The target is a head decoration protein from Neisseriales.

Target sequence: MHAQLKTEGSYQPVALLSGDAASAHLKPVVVLAGQALSAGAVLGTITASKKVLLSLAAASDGSEKPDLILAHDVDASAGDTDALAYFTGPFNSQALTLGTGHSLASVFEPLRAKGIYLD

Starting antibody Fv, numbered sequentially along each chain: VH: QVQLLESGGKLVKPGGSLRLSCAASGFTFSDYDMIWIRQAPGKGLEWISYISESGTEIIYADSLMGRFTISRDNAKNSLYLQMNSLRTEDTAVYYCARAKSLTVTPGENIEYIDHWGQGTLVTVSS VL: DIVMTQSPLSLPVTPGEPASISCRSSQSISVSGDVAYLEWYLQKPGQSPQLLIYLAALRFSGVPDRFSGSGSGTDFTLKISRVEAEDAGVYYCMQSHEGPYTFGGGTKVEIK

Structure prediction before any mutation:
Amino acid sequence: MHAQLKTEGSYQPVALLSGDAASAHLKPVVVLAGQALSAGAVLGTITASKKVLLSLAAASDGSEKPDLILAHDVDASAGDTDALAYFTGPFNSQALTLGTGHSLASVFEPLRAKGIYLD
Amino acid sequence: QVQLLESGGKLVKPGGSLRLSCAASGFTFSDYDMIWIRQAPGKGLEWISYISESGTEIIYADSLMGRFTISRDNAKNSLYLQMNSLRTEDTAVYYCARAKSLTVTPGENIEYIDHWGQGTLVTVSS
Amino acid sequence: DIVMTQSPLSLPVTPGEPASISCRSSQSISVSGDVAYLEWYLQKPGQSPQLLIYLAALRFSGVPDRFSGSGSGTDFTLKISRVEAEDAGVYYCMQSHEGPYTFGGGTKVEIK
């Protein structure tokens, strides 16, 4: 019934996905405490803890490597928060949020190597 | 803080009618879909009816179609369940519940119950 | 209607020990990747149900990390790594894949 119970009246001027939604695959992640992020944030994964946060180029804990795209808004300001992230699929580069030190050019190949394609 | 408070449960005879109310507070009621769920004494949970945020989409469990009517009044932050032709098997605690939606792909809506009221007991007995 | 089957019906547990509850759907309720249209609720004695896990694996806000959900397709599991006294109650799974949404029959967790 979920297809019959859509939320009506929402307007999304810039869609996150740029192609066939069926090719975009989701997985659960734990967003690190203190993060407040919008859908489309380019996430890195901390190697030791496997928690995710906005990927910053200057990081040295593994999260400097672009890894995932956040699927919905998340407010982890009060603590670690479970969320959804895409690990594959085609994305609208205009809908992405990049951390300090990253550009569309710098994230393109790392993400493409993971099966995340920017157009 | 989110609160849902059901009222109107009482003893009624078979064939009777009863109207349940649910007062919502602590959130923007008109942004949320709402659900009625019931639990017969000593039994599990049964989803019975759904109404969208605007009140334009309504779904009933098949076994209850035609006897129960869900409605909402967004100006009064209230959800209602009109129950007619009551039977002894309708005896249950009736819960008001708030549905949270999450859209992760265009046209796909993920929905789950994130808050429940305290329930109101309806007893149908001679 | 999608039928949800839970096991066991009753689960006595010593505090500090793990607990595992199974839920099976009569048809696939997967979304994409590692998530599914499946929720877990806890009804503590004398209380209304509360959400623990949504989309099979995501903990709701404020739920301790000793609770975890997993599974895909038709087979799902809720695990409690170290049961505490406050975890006593009846656990229900629910599918939200298609209406009418349906619940499992419940698993009563009792603290010995």
């Amino acid at each position: 019934m979920h297809a019959q119970l859509k939320t009506e009246g929402s307007y999304q001027p810039v869609a996150l996905l740029s192609g066939d939604a069926a090719s975009a695959h989701l997985k659960p992640v734990v967003v690190l405490a203190g993060q407040a992020l919008s859908a489309g944030a380019v996430l890195g994964t901390i190697t030791a803890s496997k928690k995710v946060l906005l990927s910053l180029a200057a990081a040295s804990d593994g999260s400097e490597k672009p890894d995932l795209i956040l699927a919905h808004d998340v407010d982890a300001s009060a603590g670690d928060t479970d969320a959804l992230a895409y690990f594959t699929g085609p994305f609208n580069s205009q809908a992405l949020t990049l951390g300090t030190g990253h550009s569309l050019a710098s994230v393109f190949e790392p993400l493409r190597a993971k099966g995340i394609y920017l157009d | 803080q989110v609160q849902l408070l059901e009222s109107g449960g009482k003893l009624v005879k078979p064939g009777g009618s009863l109207r349940l109310s649910c007062a919502a507070s602590g959130f923007t009621f008109s942004d949320y879909d709402m659900i009625w769920i019931r639990q017969a004494p000593g039994k599990g949970l049964e989803w019975i009816s759904y109404i969208s945020e605007s009140g334009t989409e309504i779904i009933y469990a098949d076994s209850l179609m035609g006897r129960f009517t869900i409605s909402r009044d967004n100006a009064k932050n209230s959800l209602y369940l009109q129950m007619n032709s009551l039977r002894t098997e309708d005896t249950a605690v009736y819960y008001c519940a708030r549905a949270k939606s999450l859209t992760v792909t265009p046209g796909e809506n993920i929905e789950y119950i994130d808050h429940w009221g305290q329930g109101t007991l309806v007893t149908v007995s001679s | 209607d999608i039928v949800m089957t839970q096991s066991p019906l009753s689960l006595p547990v010593t505090p500090g020990e793990p607990a595992s509850i199974s839920c099976r759907s009569s048809q696939s309720i997967s979304v994409s990747g590692d998530v599914a249209y499946l929720e877990w609720y806890l009804q503590k004695p004398g209380q209304s149900p509360q959400l623990l896990i949504y989309l099979a694996a995501l903990r709701f806000s404020g739920v301790p990390d000793r609770f975890s959900g997993s599974g895909s397709g038709t087979d799902f599991t809720l695990k409690i790594s170290r049961v505490e006294a406050e975890d006593a109650g009846v656990y229900y799974c629910m599918q939200s894949h298609e209406g009418p949404y349906t619940f499992g029959g419940g698993t009563k967790v009792e603290i010995k």

All structures and binding effects described here are computed predictions rather than measurements.

The first design changes heavy leucine 102 to isoleucine, threonine 105 to glycine and asparagine 109 to isoleucine, which together are predicted to compromise affinity. The original residues rest against the target's His72, its Leu17 and Tyr86, and its Lys6, respectively. The variant cannot be placed reliably, so the cause is unclear, and the starting antibody remains the working design.

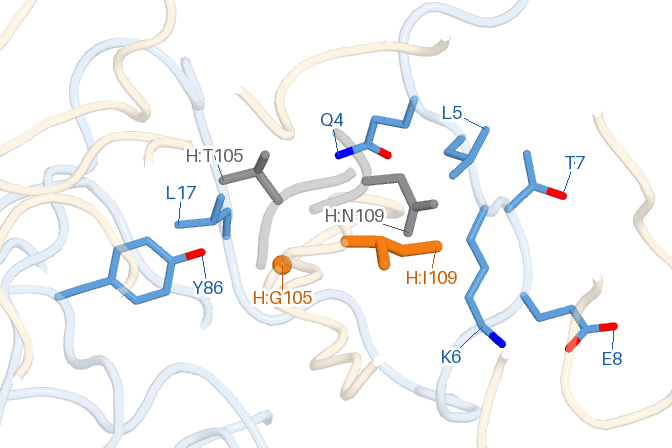
Heavy asparagine 109 to isoleucine and threonine 105 to glycine near target Lys6, Leu17 and Tyr86, with old side chains gray, new ones orange and target residues blue. Throughout, dashed lines are the polar contacts of just the one model drawn; only those that persist from model to model count as bonds in the text.

With light aspartate 34 changed to alanine, alanine 57 to phenylalanine and glycine 99 to glutamate, the antibody is expected to associate far less readily. Light Asp34 pairs its backbone with target Leu26, light Ala57 lies against target Pro28, and light Gly99 grazes target Met1. Phenylalanine may crowd the proline, but no dependable pose emerges to test this.

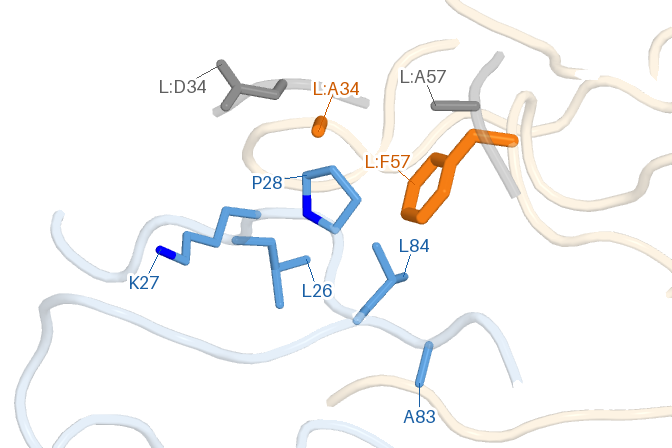
Light alanine 57 to phenylalanine and aspartate 34 to alanine, beside target Leu26, Pro28 and Leu84.

Scoring heavy glutamate 57 to tyrosine with light leucine 55 to valine suggests better binding. In heavy CDR-H2, the glutamate scarcely reaches target Leu5, whereas tyrosine packs against it, an aromatic ring being a plausible improvement over a carboxylate beside a leucine. Light Val55 preserves the contact with target Leu84. The two effects are not separated, and both mutations enter the working design.

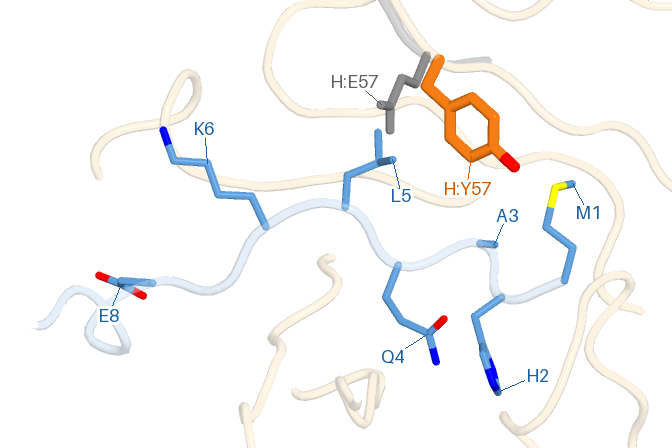
Heavy glutamate 57 to tyrosine, with target residues Met1 through Lys6.

Mutating heavy tyrosine 32 to leucine, light valine 35 to proline and light arginine 59 to isoleucine severely compromises predicted affinity. The heavy tyrosine has no stable contact, but light Val35 covers target Leu26 and Leu84, and light Arg59 forms a salt bridge and a backbone hydrogen bond with target Asp82. Isoleucine cannot supply the charge, and proline may distort CDR-L1, although the new pose is too uncertain to tell.

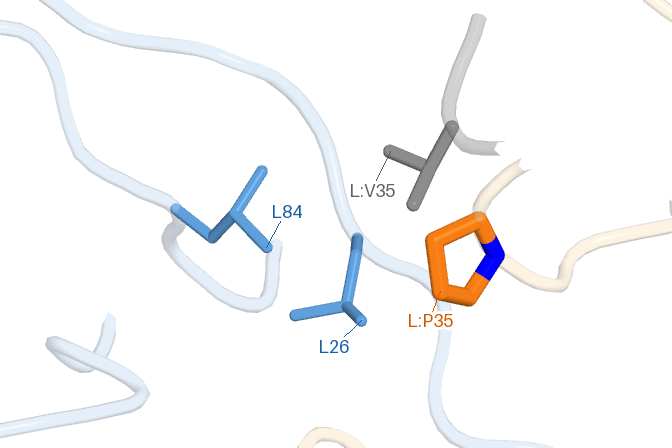
Light valine 35 to proline near target Leu26 and Leu84, with the variant laid onto the earlier pose.

A design carrying heavy valine 104 to isoleucine, light serine 32 to tyrosine and light histidine 97 to arginine is predicted to associate more readily. Heavy residue 104 moves from target Leu26 to His72, and its backbone hydrogen bond to target Tyr86 passes to heavy Thr105. Light residue 32 trades a bond to the target Leu26 backbone for packing on target Ala21, while light Arg97 gives up target His2 and only brushes Gln4. The new packing may outweigh the losses, and all three mutations are carried forward.

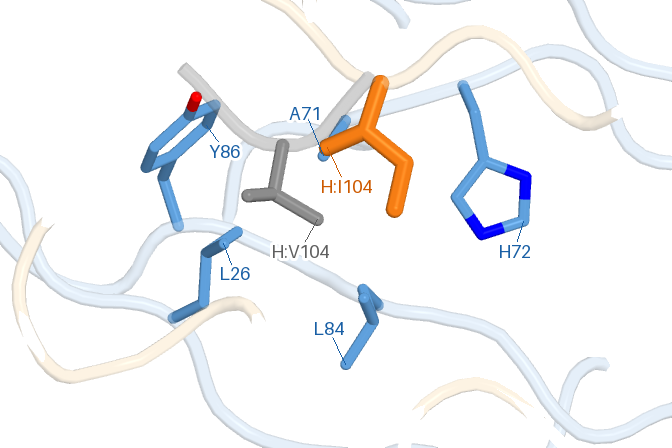
Heavy valine 104 to isoleucine among target Leu26, His72 and Tyr86.

Scoring heavy aspartate 33 to tryptophan, tyrosine 50 to phenylalanine and glutamate 111 to aspartate points to poorer binding. The pose shifts: the tryptophan engages target His2, Leu5 and the Lys6 backbone where aspartate met Thr7, and heavy Asp111 bonds to the target Leu5 backbone. Phenylalanine still touches target Leu5 but, lacking a hydroxyl, loses the tyrosine's bond to the Lys6 backbone. Added contacts evidently do not guarantee a better prediction.

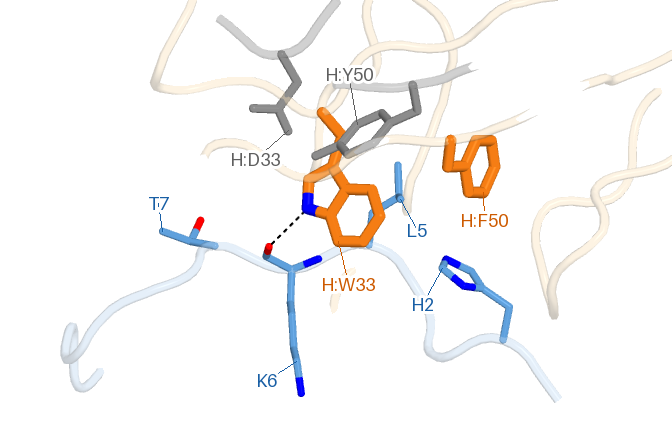
Heavy aspartate 33 to tryptophan and tyrosine 50 to phenylalanine, beside target His2, Leu5, Lys6 and Thr7.

Changing heavy serine 52 to glycine and threonine 103 to valine is predicted to spare affinity. The serine's faint contact with target Glu8 disappears, and valine, shaped much like threonine, only skims target Tyr11, Ala71 and His72. Both positions appear peripheral, and the working design is unchanged.

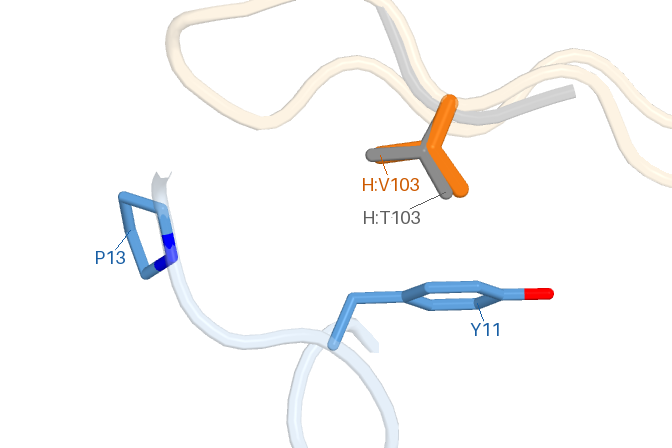
Heavy threonine 103 to valine, with target Tyr11 and Pro13.

The variant with heavy proline 106 to lysine and light arginine 59 to valine associates far less readily in the model. The proline packs on target Leu17, and the arginine pairs with target Asp82. No reliable pose results, but this is another large setback accompanying removal of that arginine, which suggests, without isolating it, that the salt bridge matters.

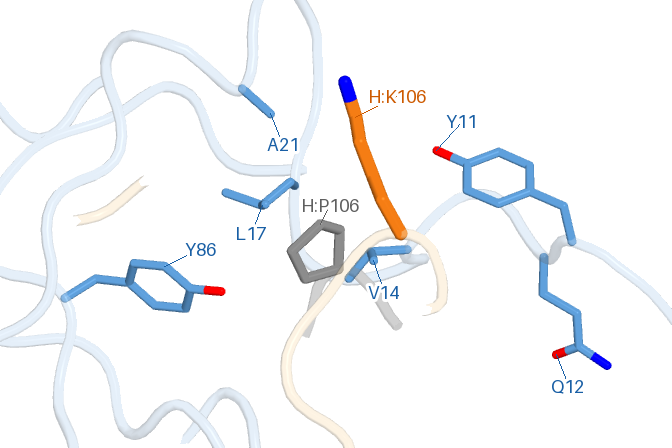
Heavy proline 106 to lysine near target Leu17, Ala21 and Tyr86.

For heavy aspartate 33 to glutamate, heavy leucine 102 to threonine and light tyrosine 101 to serine, scoring suggests poorer binding. The longer glutamate gains a salt bridge to target Lys6, but the smaller threonine and serine largely abandon target His72 and Leu5, respectively. The shifted pose also brings heavy Glu53 near the like charge of target Glu8. Lost packing and repulsion plausibly outweigh the new ion pair.

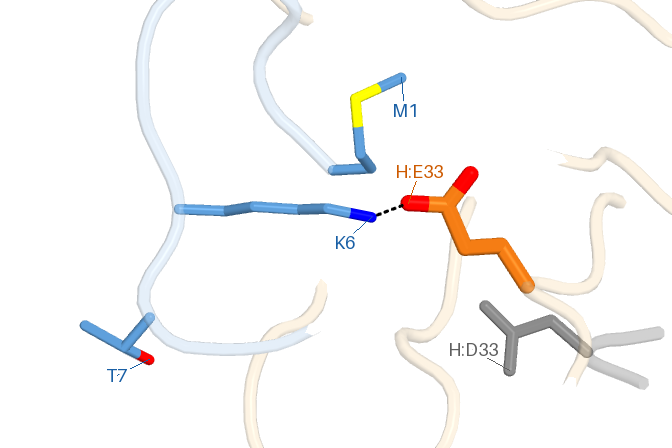
Heavy aspartate 33 to glutamate, with target Met1, Lys6 and Thr7.

Mutation of light aspartate 34 to proline and tyrosine 37 to tryptophan lowers predicted affinity. Proline keeps the packing on target Leu26 but cannot make the aspartate's hydrogen bond to target His25, and tryptophan loses a marginal contact with target Gln4. Heavy Pro106 also leaves target Leu17. Extra light-chain packing on target Leu26 and Leu84 apparently fails to compensate.

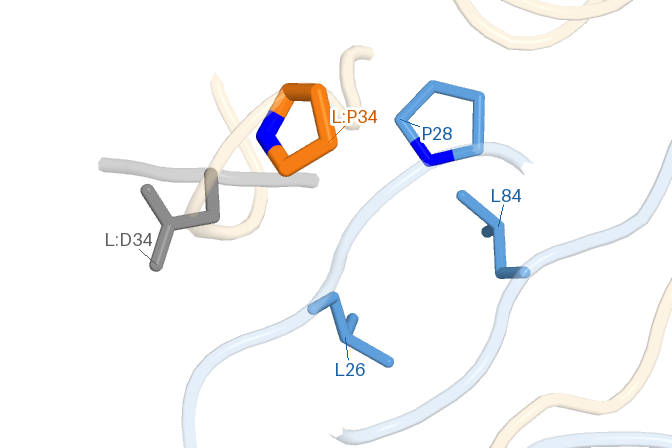
Light aspartate 34 to proline beside target Leu26, Pro28 and Leu84, with the old binder laid onto the new pose.

With heavy serine 52 changed to lysine, isoleucine 104 to glycine and glutamate 111 to arginine, the antibody is expected to associate much less readily. Glycine removes the side chain that packs on target His72, while the other mutations add positive charge at weak contacts flanking target Lys6. Either could be costly, but the complex is too poorly defined to decide.

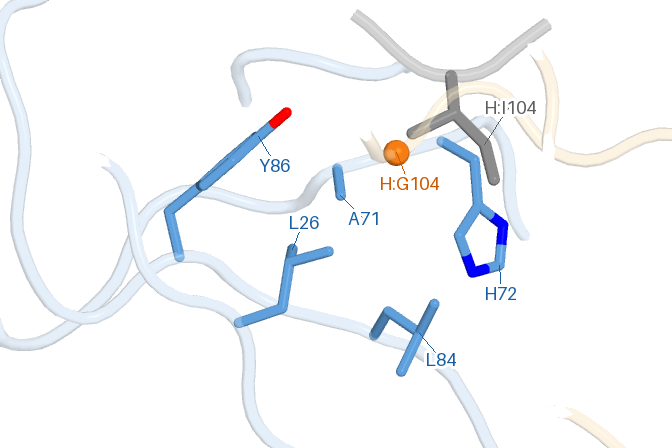
Heavy isoleucine 104 to glycine, with target Ala71, His72 and Tyr86.

Scoring heavy isoleucine 59 to aspartate with proline 106 to tyrosine suggests essentially unchanged binding. The aspartate exchanges packing on target Leu5 for a hydrogen bond to His2, and the tyrosine extends the proline's contact with target Leu17 to Ala21. Heavy Thr105 loses its backbone bond to target Tyr86. Gains and losses seem to balance, and neither mutation is kept.

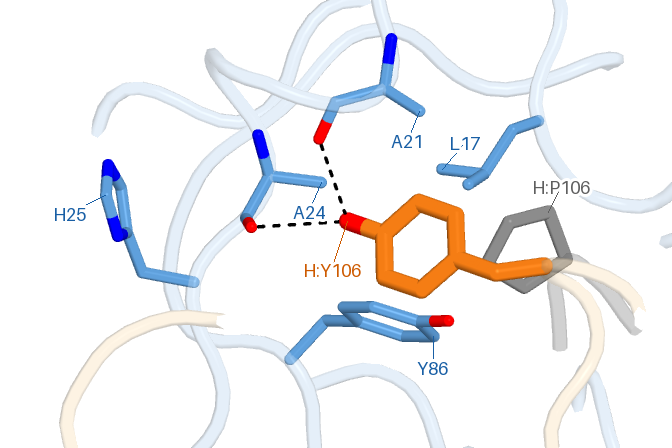
Heavy proline 106 to tyrosine among target Leu17, Ala21 and Tyr86.

Changing heavy tyrosine 50 to serine and serine 54 to lysine leaves predicted affinity about the same. Hydrogen bonds to the target's Lys6 backbone and Glu8 are lost, and the lysine finds no steady partner. Heavy Ser50 still meets target Leu5, now joined by heavy Asp33. Neither bond appears essential, and the working design stands.

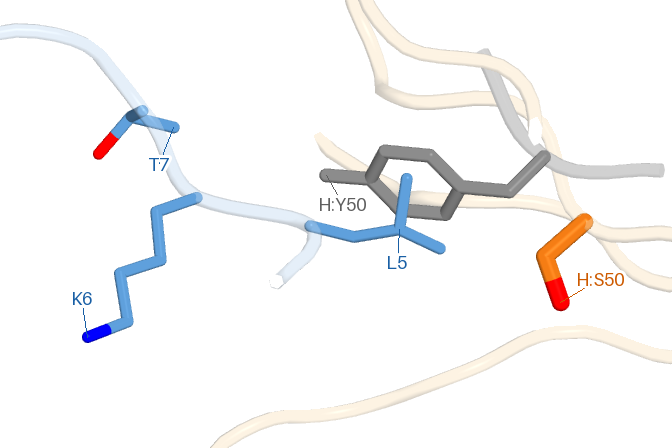
Heavy tyrosine 50 to serine, beside target Leu5, Lys6 and Thr7.

The design combining heavy threonine 105 to glycine, proline 106 to serine and asparagine 109 to isoleucine is modelled to associate more readily and becomes the working design. Glycine retains the backbone pairing with target Ala71 but surrenders contacts with Leu16 and Tyr86, and serine only grazes target Leu17. Heavy Ile109, replacing a residue that scarcely reaches target Thr7, bonds through its backbone to Gln4, while light Gly33 gains a backbone pairing with target Leu26. A more flexible CDR-H3 may permit this fit. The same glycine and isoleucine appear in the first design, so their effect seems to depend on the surrounding sequence.

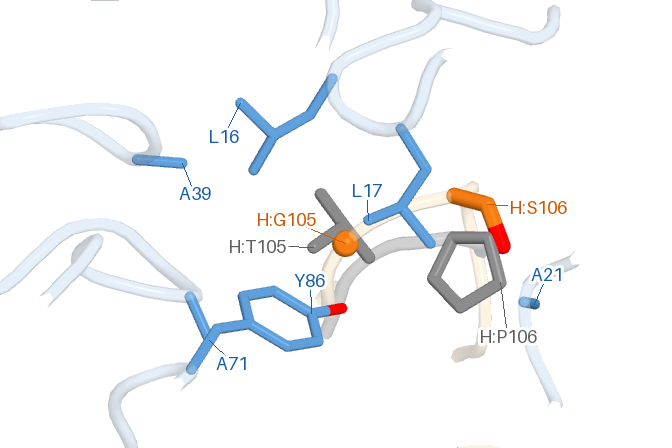
Heavy threonine 105 to glycine and proline 106 to serine, near target Leu17, Ala71 and Tyr86.

Scoring light leucine 58 to tryptophan, arginine 97 to tryptophan and glutamate 98 to phenylalanine suggests far poorer binding. Light Leu58 packs across target Asp82, Ala83 and Leu84, whereas the other two residues only brush the target's N-terminal segment. The bulky rings may not fit, although no trustworthy pose is available to show this.

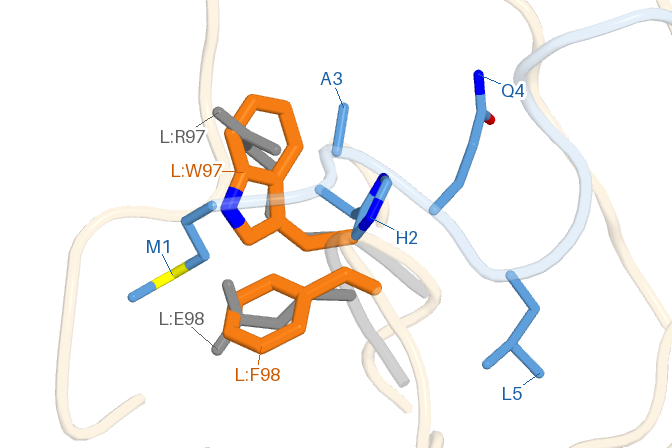
Light glutamate 98 to phenylalanine and arginine 97 to tryptophan near target Met1 through Leu5, with the variant laid onto the earlier pose.

The best design overall thus carries heavy Tyr57, Ile104, Gly105, Ser106 and Ile109 with light Tyr32, Val55 and Arg97. It is predicted to bind far better than the starting antibody, through an interface modelled with moderate confidence.

Final sequence: VH: QVQLLESGGKLVKPGGSLRLSCAASGFTFSDYDMIWIRQAPGKGLEWISYISESGTYIIYADSLMGRFTISRDNAKNSLYLQMNSLRTEDTAVYYCARAKSLTIGSGEIIEYIDHWGQGTLVTVSS VL: DIVMTQSPLSLPVTPGEPASISCRSSQSISVYGDVAYLEWYLQKPGQSPQLLIYVAALRFSGVPDRFSGSGSGTDFTLKISRVEAEDAGVYYCMQSREGPYTFGGGTKVEIK

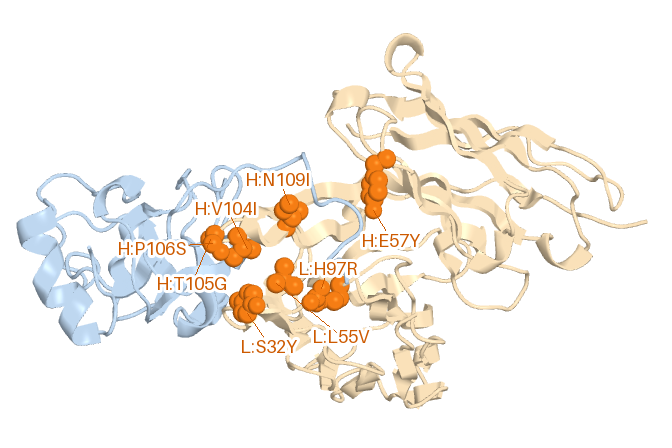
The whole final complex, with the target pale blue, the binder pale orange and side chains that differ from the start as orange spheres.

Against this target, the predictions favor nonpolar packing supported by backbone hydrogen bonds. Target Leu5 is enclosed by heavy Tyr50, Tyr57 and Ile59 and light Tyr101, although heavy positions 50 and 59 tolerate polar replacements in the combinations tried. Target His72 is best served by sizeable aliphatic residues, heavy Leu102 and Ile104, and target Ala21 and Ala22 accept an aromatic ring from light Tyr32. The target strand from Asp82 to Leu84 favors leucine at light 58 and a positive charge at light 59. Backbone bonds from heavy Gly105, heavy Ile109 and light Gly33 reach target Ala71, Gln4 and Leu26, respectively, suggesting that loop shape matters alongside side-chain chemistry.

The predictions disfavor designs that remove light Arg59, shrink heavy 102 or 104, place proline at light 34 or 35, or put bulky aromatics at light 57 or 58. Because every design combines mutations, these preferences remain inferences about groups of changes, and whether any design truly binds is unknown.